# Designing an antibody for the tail of an archaeal leucine-rich repeat protein

The target chain ends in a leucine, a greasy side chain sitting just beyond a short, highly charged helix. That leucine marked one end of the site for an antibody Fv designed against a leucine-rich repeat domain-containing protein from an Altiarchaeales archaeon.

The target sequence: MKTVSPDDARGLILSGKAPSGLHVEGYLYLHGCTSINSLPEGLHVGGYLYLVGCTSLKSLPEGMHVRGSLYLFKCTSLKRLPYSIHVGGSILCDPELIENLPYEDLPLYMGLKWDNQKTFDKRLEGAL

The starting design: VH: EVKLQESGPSLVKPSQTLSLTCSVTGDSITRRGWSWIRQFPGNRLEYMGFVSGRGLIHYNPSLKSRISITRDTSKNQYYLDLNSVTTEDTAVYYCANSSKGYWGQGTTVTVSS VL: DIELTQSPATLSVTPGNSVSISCRASQSLLRSTGKNLLFWYQQKSHESPRLLIKYASTLMSGIPSRFSGSGSGTDFTLSINSVETEDLAVYFCQQYYPLPTTFGGGTKLEIK

Backbone model:
């Protein structure tokens, strides 16, 4: 049984004690959490996931599932996405994140929705 | 000039694993994505799977857990294993980057007792 | 998965006449940039497919200008003006949006 409230999930993640497969009921707000360098593998968020300003976050975990939208503004250390990421809404991020995704991996992300879809599609067409 | 060449057995018995190699020359397999595509008798084409330049993998859900794609970057090769084959897996197998127009010449694999 | 339906399955034509081949997608292939991720291939007997047209309408280098592509969204057409005997082949459409990429069932062009 791994379903927890947003407050409990925040505490587990900040303390480094979040188990793999952690299921968060509702939205998860981690705005400005500069100490976080990773999230638990298989993290499931039942609503929106806010990671705005997580400047030490270097990667997102494989198997991450966000039922709503994923907010990645000012994630300045984030250079790539996992293949097995599910986002029910849109990914909202600085254009720089899209521009820096590995060119050869772009076909893997063509099913995701982006707040700046045209930026992604232009990069994808160059890759194809 | 980019060239792709399939190699492997032309005859495989039912229930065995079909193993193929794609040898790539003229480009590094780390610089773009590469696919396996097969063509059945009657011309139907089926995408099987994809490996990105960084080694991320996508499989066609129609092949589920029967398919495995791996690579050896030092040999500039990528591989197909298809488990538990049946006569319905008889096809011409291509390695390809189809959106760039790169196709191997294809290798015919017959699955028969 | 996106289904591509090609028609006709077989087409017979006298050299010098023009033909059109239809490809219909079960979902729109149009991206936000205005490009359609739809590709056309020619496959001659005992050969691998040859890419003719990318993005629905962009003719590949080295392909004769008698080939052209048109359409947007879900309806696409490959046209061959003044068919030549060397055009005897099977023609396929392919979508690349999103994975898994899928192909049409093919159209066999026969010369009479």
């Amino acid at each position: 049984m791994k379903t927890v409230s947003p407050d409990d999930a925040r505490g587990l993640i900040l303390s480094g004690k979040a188990p793999s497969g952690l299921h968060v009921e509702g939205y998860l707000y981690l705005h400005g959490c500069t100490s976080i360098n990773s999230l638990p593998e298989g993290l499931h968020v039942g609503g929106y996931l806010y990671l705005v300003g997580c400047t030490s976050l270097k990667s997102l975990p494989e198997g991450m599932h966000v039922r709503g939208s994923l907010y990645l503004f000012k994630c300045t250390s984030l250079k790539r996405l996992p293949y097995s990421i599910h986002v029910g809404g849109s990914i909202l991020c600085d254009p720089e994140l899209i521009e820096n995704l590995p060119y050869e991996d772009l076909p893997l992300y063509m099913g995701l929705k982006w707040d700046n879809q045209k930026t992604f599609d232009k990069r994808l067409e160059g890759a194809l | 000039e980019v060239k792709l060449q399939e190699s492997g057995p032309s005859l495989v018995k039912p229930s065995q694993t079909l193993s193929l190699t794609c040898s790539v020359t003229g480009d590094s397999i780390t610089r773009r994505g590469w696919s396996w595509i097969r063509q059945f008798p009657g011309n139907r084409l089926e995408y099987m799977g994809f490996v990105s330049g960084r080694g991320l993998i996508h499989y066609n859900p129609s092949l589920k857990s029967r398919i495995s794609i791996t690579r050896d970057t030092s040999k500039n090769q990528y591989y197909l294993d298809l488990n538990s084959v049946t006569t319905e897996d008889t096809a011409v197998y291509y390695c390809a980057n189809s959106s760039k127009g790169y196709w191997g010449q294809g290798t015919t694999v017959t699955v028969s007792s | 998965d996106i289904e591509l339906t090609q028609s006709p399955a077989t087409l017979s034509v006298t050299p010098g006449n023009s033909v059109s081949i239809s490809c219909r997608a079960s979902q729109s292939l149009l991206r936000s940039t205005g490009k359609n991720l739809l590709f056309w291939y020619q496959q001659k007997s005992h050969e691998s497919p040859r890419l003719l047209i990318k993005y629905a309408s962009t003719l590949m280098s080295g392909i004769p200008s008698r080939f052209s592509g048109s359409g947007s969204g879900t309806d696409f057409t490959l046209s061959i003006n003044s068919v030549e005997t060397e055009d005897l082949a099977v023609y396929f459409c392919q979508q690349y949006y999103p994975l898994p990429t899928t192909f049409g069932g093919g159209t066999k062009l026969e010369i009479k």

Every structure here was modeled, and every effect on binding is an estimate that no experiment has tested. HC and LC mark the antibody's heavy and light chains, and residues without either label belong to the target. Numbering runs sequentially along each chain rather than following an antibody scheme.

At the start, HC CDR-H2 lay against the helical stretch holding E104, D105, P107 and L108. LC CDR-L3 reached the neighboring M110, while CDR-L1 faced D121 and E125 on the last helix. Both chains met the terminal leucine, L128. Each round mutated the working design, meaning the best one so far, and was compared with it.

## Round 1: LC P98→E

LC P98, in CDR-L3, rested against M110. Replacing it with glutamate was predicted to improve binding, and the mutation entered the working design.

The glutamate only grazed M110, but its neighbor LC L99 now leaned on that methionine. Elsewhere, HC R54 no longer sat close to the like-charged R80. Removing a rigid proline may have let the loop present its leucine better, as the new acid had no evident partner.

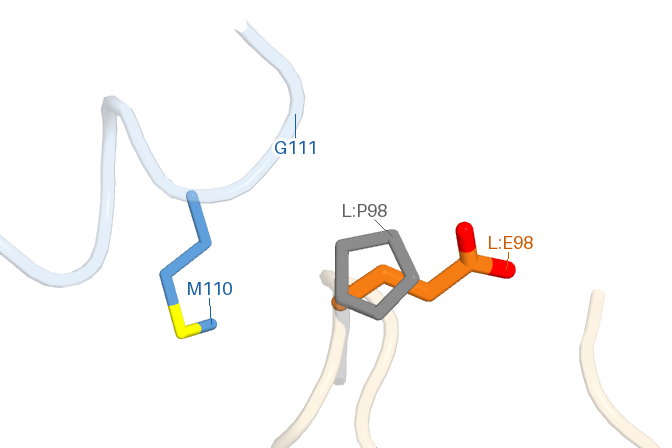
LC P98→E beside M110 and G111, with the old side chain in gray, the new one in orange and target residues in blue. Dashes in these pictures mark polar contacts in a single prediction; the text follows the consensus of the predictions, so the two can differ.

## Round 2: LC L99→F

LC L99 lay against L108 and M110. With phenylalanine there, predicted binding was about the same, so the leucine stayed.

The ring kept both contacts and extended to P107. HC R54 gained a salt bridge to D105 but also returned to the vicinity of R80. This nonpolar patch apparently accepted either hydrophobic side chain, with no net reward for extra bulk.

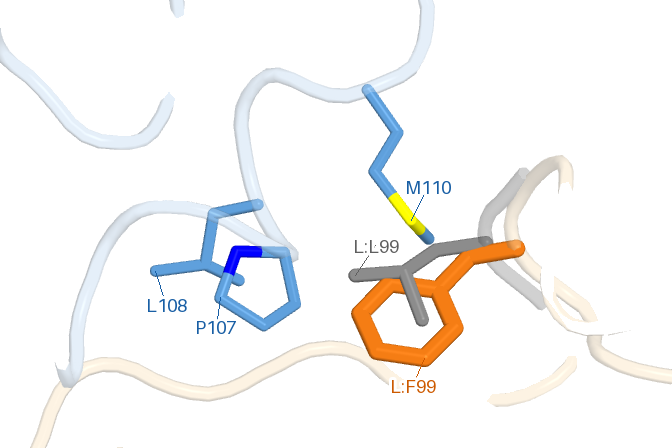
LC L99→F with P107, L108 and M110.

## Round 3: HC Y59→K

HC Y59, in CDR-H2, had no consistent contact with the target. A lysine was expected neither to help nor to hurt, and it was not kept.

The lysine found no partner either. A positive charge might suit such an acidic site, but this one was probably too far away to matter.

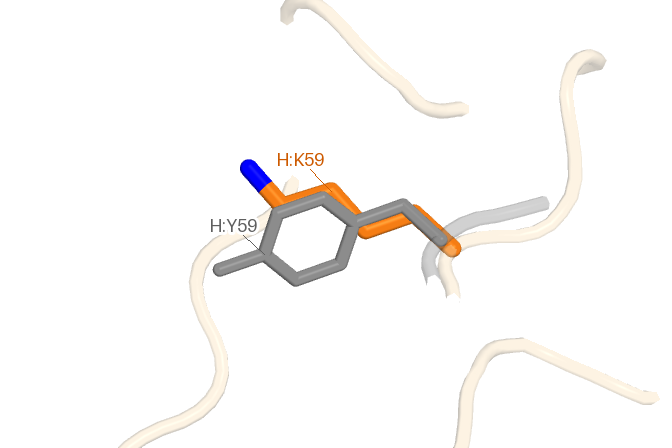
HC Y59→K, with no target residue near enough to draw.

## Round 4: LC Y97→W

LC Y97, in CDR-L3, brushed M110. Swapping it for tryptophan left predicted binding essentially unchanged, and the tyrosine remained.

The larger ring touched M110 just as lightly, while HC R54 again approached R80. The position seemed too peripheral for added aromatic surface to count.

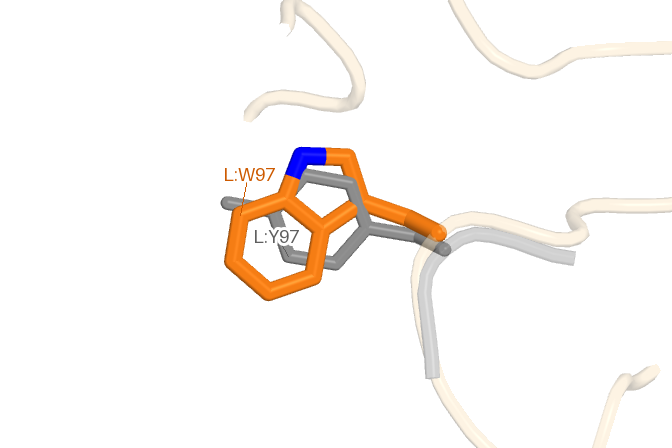
LC Y97→W, shown without target residues because none lies close enough.

## Round 5: HC S99→G

HC S99, in CDR-H3, sat against L128. The change to glycine was predicted to impair binding and was dropped.

Glycine made only glancing contact with L128. It also allows more backbone freedom than any other residue, so a looser CDR-H3 may have mattered as much as the missing side chain.

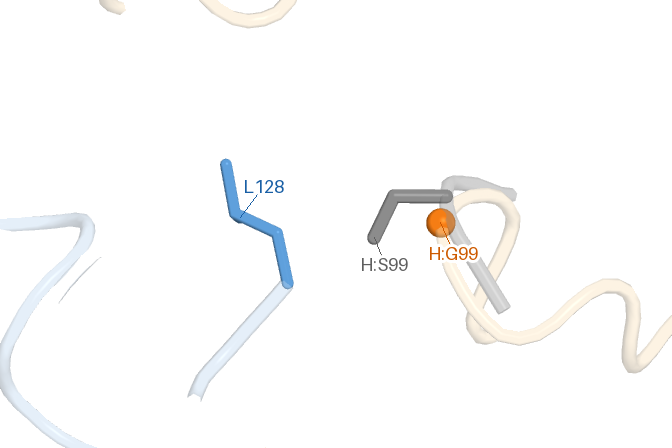
HC S99→G next to L128.

## Round 6: LC L99→S

This mutation put serine in place of the leucine covering L108 and M110. It was expected to hurt binding badly, and the working design kept LC L99.

The modeled complex had no reliable arrangement, so no new contacts could be read from it. Since phenylalanine had been tolerated, the position likely needed a sizable hydrophobic group, which a small, polar serine could not supply.

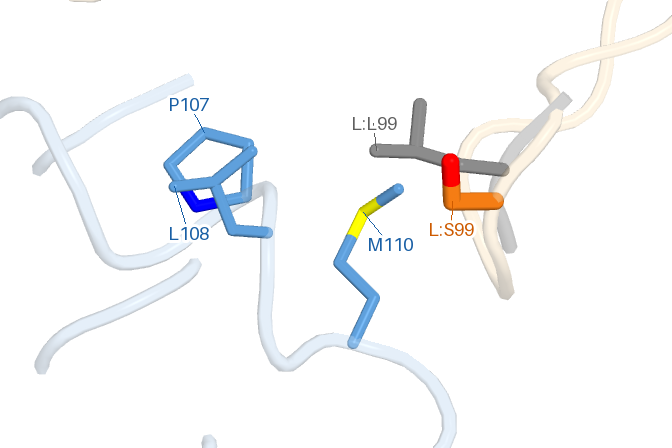
LC L99→S with P107, L108 and M110.

## Round 7: HC G53→R and HC L56→H

In CDR-H2, HC G53 skimmed E104 and D105, and HC L56 rested on L108. Together, arginine and histidine at these positions were predicted to impair binding. Neither was carried forward.

HC R53 formed a salt bridge with E104, and HC H56 lay against Y83 instead of L108. HC R54 traded its close packing against D105 for a salt bridge and sat near R80, while HC F50 lost P107. The new ion pairs may not have repaid the lost packing and the crowding of positive charge, though the two mutations' effects could not be separated.

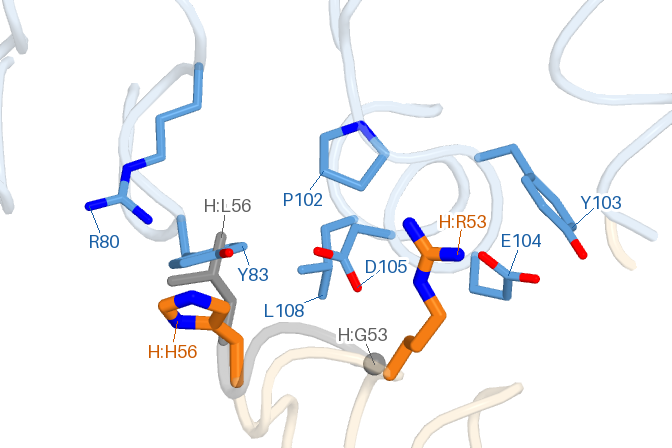
HC G53→R and HC L56→H among R80, Y83, E104, D105 and L108.

## Round 8: LC Y97→M

LC Y97, with its light touch on M110, was changed to methionine. No real shift in binding was predicted, and the working design stood.

Methionine likewise only grazed M110. HC F50 lost its contact with P107 and HC R54 neared R80, at no apparent net cost. With three different side chains faring alike, this position probably contributed little directly.

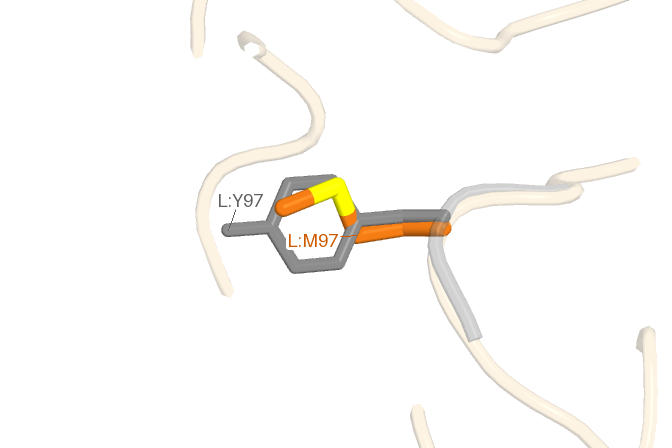
LC Y97→M, with the target too distant to appear.

## Round 9: HC T30→S and LC R31→K

HC T30, in CDR-H1, was at the fringe of E104. LC R31, in CDR-L1, contacted M110 and D121, making a hydrogen bond to the backbone of the former and a salt bridge to the latter. This pair of conservative mutations was expected to hurt binding and was set aside.

The model gave no dependable placement for the antibody. Lysine keeps the charge but lacks arginine's broad guanidinium group, which can engage several partners at once. That made LC R31→K the likelier cause, although it was never tried alone.

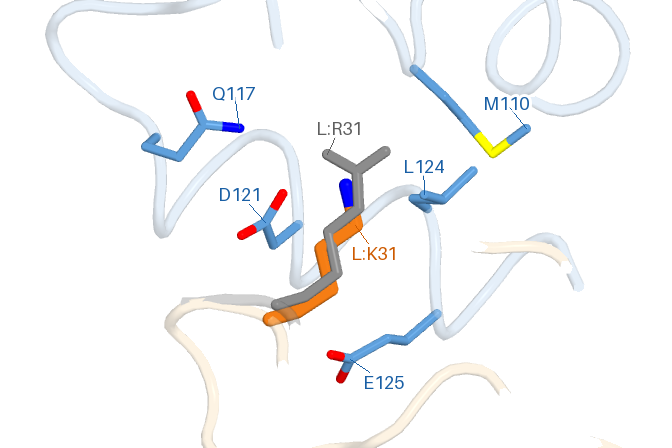
LC R31→K with M110, Q117, D121, L124 and E125.

## Round 10: HC R54→S and HC L56→G

HC R54 lay along P102 and D105, and HC L56 against L108. Shrinking them to serine and glycine was predicted to improve binding greatly, and both mutations joined the working design.

HC S54 hydrogen-bonded to D105 and Y83, with its backbone also bonding to Y83. HC G56 just skimmed Y83 and L108. Smaller residues may have let CDR-H2 settle into short polar contacts, while removing an arginine that had repeatedly strayed near R80. The credit belonged to the pair, since neither mutation was tried separately.

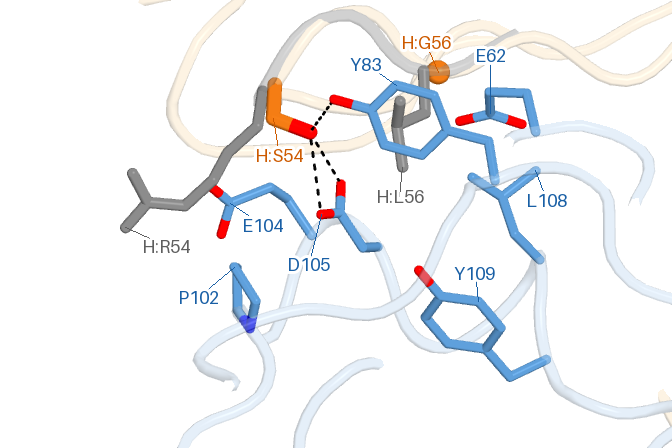
HC R54→S and HC L56→G near Y83, P102, E104, D105 and L108.

## Round 11: HC K100→R

HC K100, in CDR-H3, lay against L128 and hydrogen-bonded to its backbone. Arginine made little difference to predicted binding, so the lysine was retained.

The arginine still touched L128 but bonded to the backbone of A127 instead. Either long, basic side chain seemed able to hold the end of the target chain.

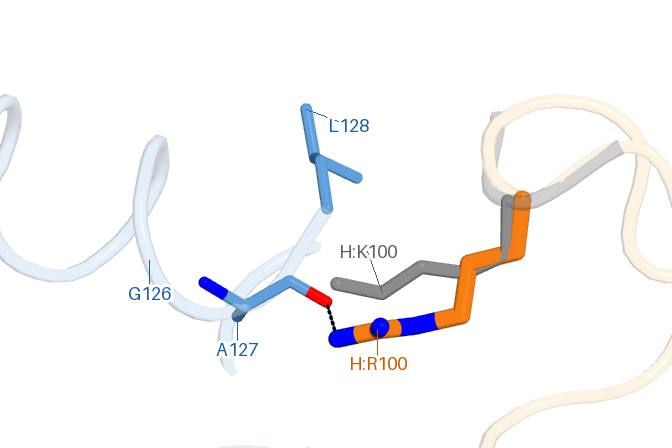
HC K100→R with G126, A127 and L128.

## Round 12: HC T30→S and HC S99→N

HC T30 brushed E104, and HC S99 sat against L128. With serine and asparagine in their places, binding was expected to hold roughly steady. The pair was not adopted.

HC S30 still brushed E104, while HC N99 only grazed L128. LC K54 lost a hydrogen bond to the L128 backbone, and LC Y55 no longer rested against E125. The contacts did not explain why these losses cost so little. The result did suggest that glycine's trouble in round 5 went beyond lighter contact with L128, and it added to the suspicion on LC R31→K in round 9.

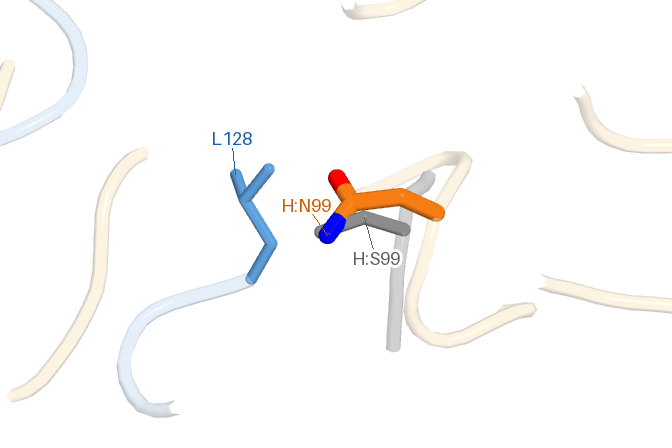
HC S99→N beside L128.

## Round 13: LC T101→L

LC T101, in CDR-L3, made no lasting contact with the target. Leucine here was predicted to improve binding and became part of the working design.

The leucine did not reach the target either, but LC Y96 gained a contact with P107. The effect was probably indirect, perhaps through a change in how CDR-L3 was supported.

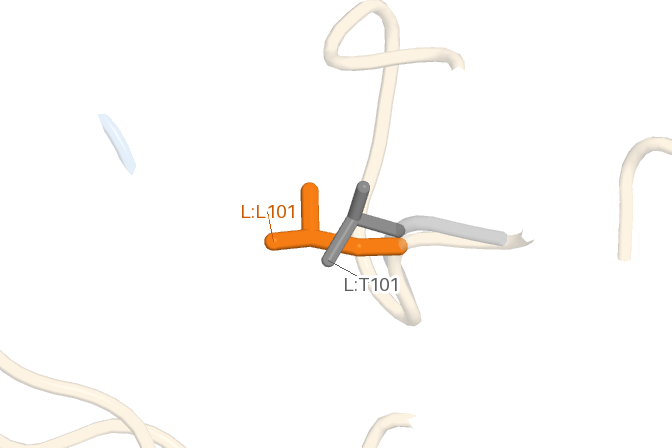
LC T101→L, with no target residue within drawing range.

## Round 14: HC K100→R

HC K100, still touching L128 and bonded to its backbone, was changed to arginine in the updated working design. The substitution was expected to have little effect either way, and the lysine stayed.

As before, arginine kept the L128 contact and moved its hydrogen bond to the A127 backbone, apparently an even trade.

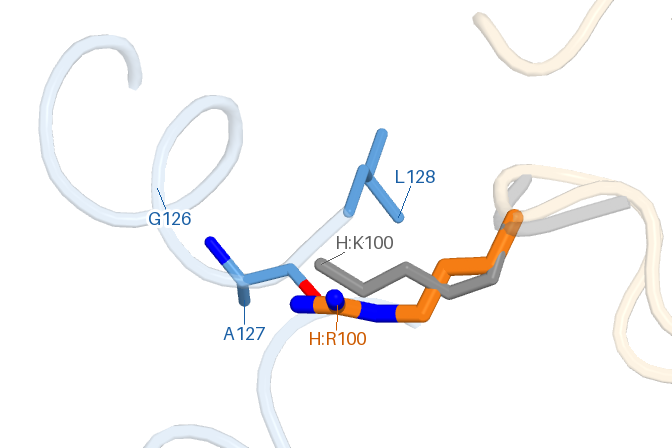
HC K100→R alongside G126, A127 and L128.

## The final design

The best design overall came from round 13 and carried LC P98→E, HC R54→S, HC L56→G and LC T101→L. It was predicted to bind far better than the starting design, with a confidently modeled interface.

Its sequence: VH: EVKLQESGPSLVKPSQTLSLTCSVTGDSITRRGWSWIRQFPGNRLEYMGFVSGSGGIHYNPSLKSRISITRDTSKNQYYLDLNSVTTEDTAVYYCANSSKGYWGQGTTVTVSS VL: DIELTQSPATLSVTPGNSVSISCRASQSLLRSTGKNLLFWYQQKSHESPRLLIKYASTLMSGIPSRFSGSGSGTDFTLSINSVETEDLAVYFCQQYYELPLTFGGGTKLEIK

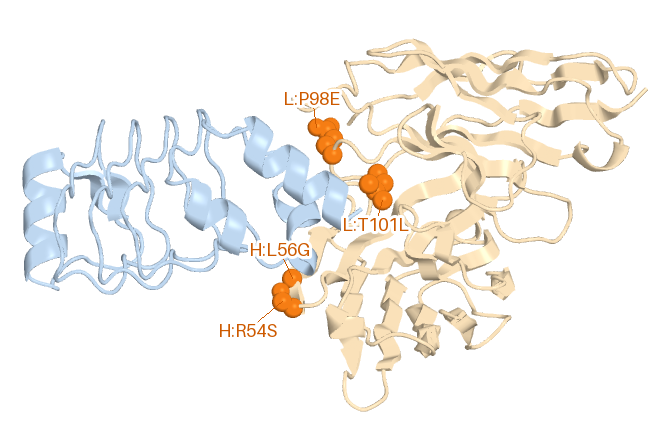
The whole final complex, with the target in pale blue, the antibody in pale orange and the side chains that differ from the start as orange spheres.

## What this target wants from a binder

The predictions favored hydrophobic cover for P107, L108 and M110, supplied by HC F50, LC Y96 and LC L99. At LC 99, leucine or phenylalanine served, while serine was very costly. Near D105 they favored a compact CDR-H2, with HC S52 and HC S54 making hydrogen bonds and glycine at HC 56. The bulkier, more basic loop fared worse despite its salt bridges.

On the last helix, the modeled interface relied on polar partners: LC R31 and LC S32 for D121, and LC T33 and LC Y55 for E125. Apart from LC R31, these went unvaried, and that arginine looked safest left alone. L128 was held by HC S99, HC K100, LC Y96 and the framework residue LC K54, with lysine or arginine equally acceptable at HC 100.

The predictions argued against glycine at HC 99 and, more tentatively, against positive charge near R80. They were indifferent to the swaps at HC 59 and LC 97, yet favored LC E98 and LC L101, which had little or no target contact and may have helped position the CDR-L3 residues facing the hydrophobic patch.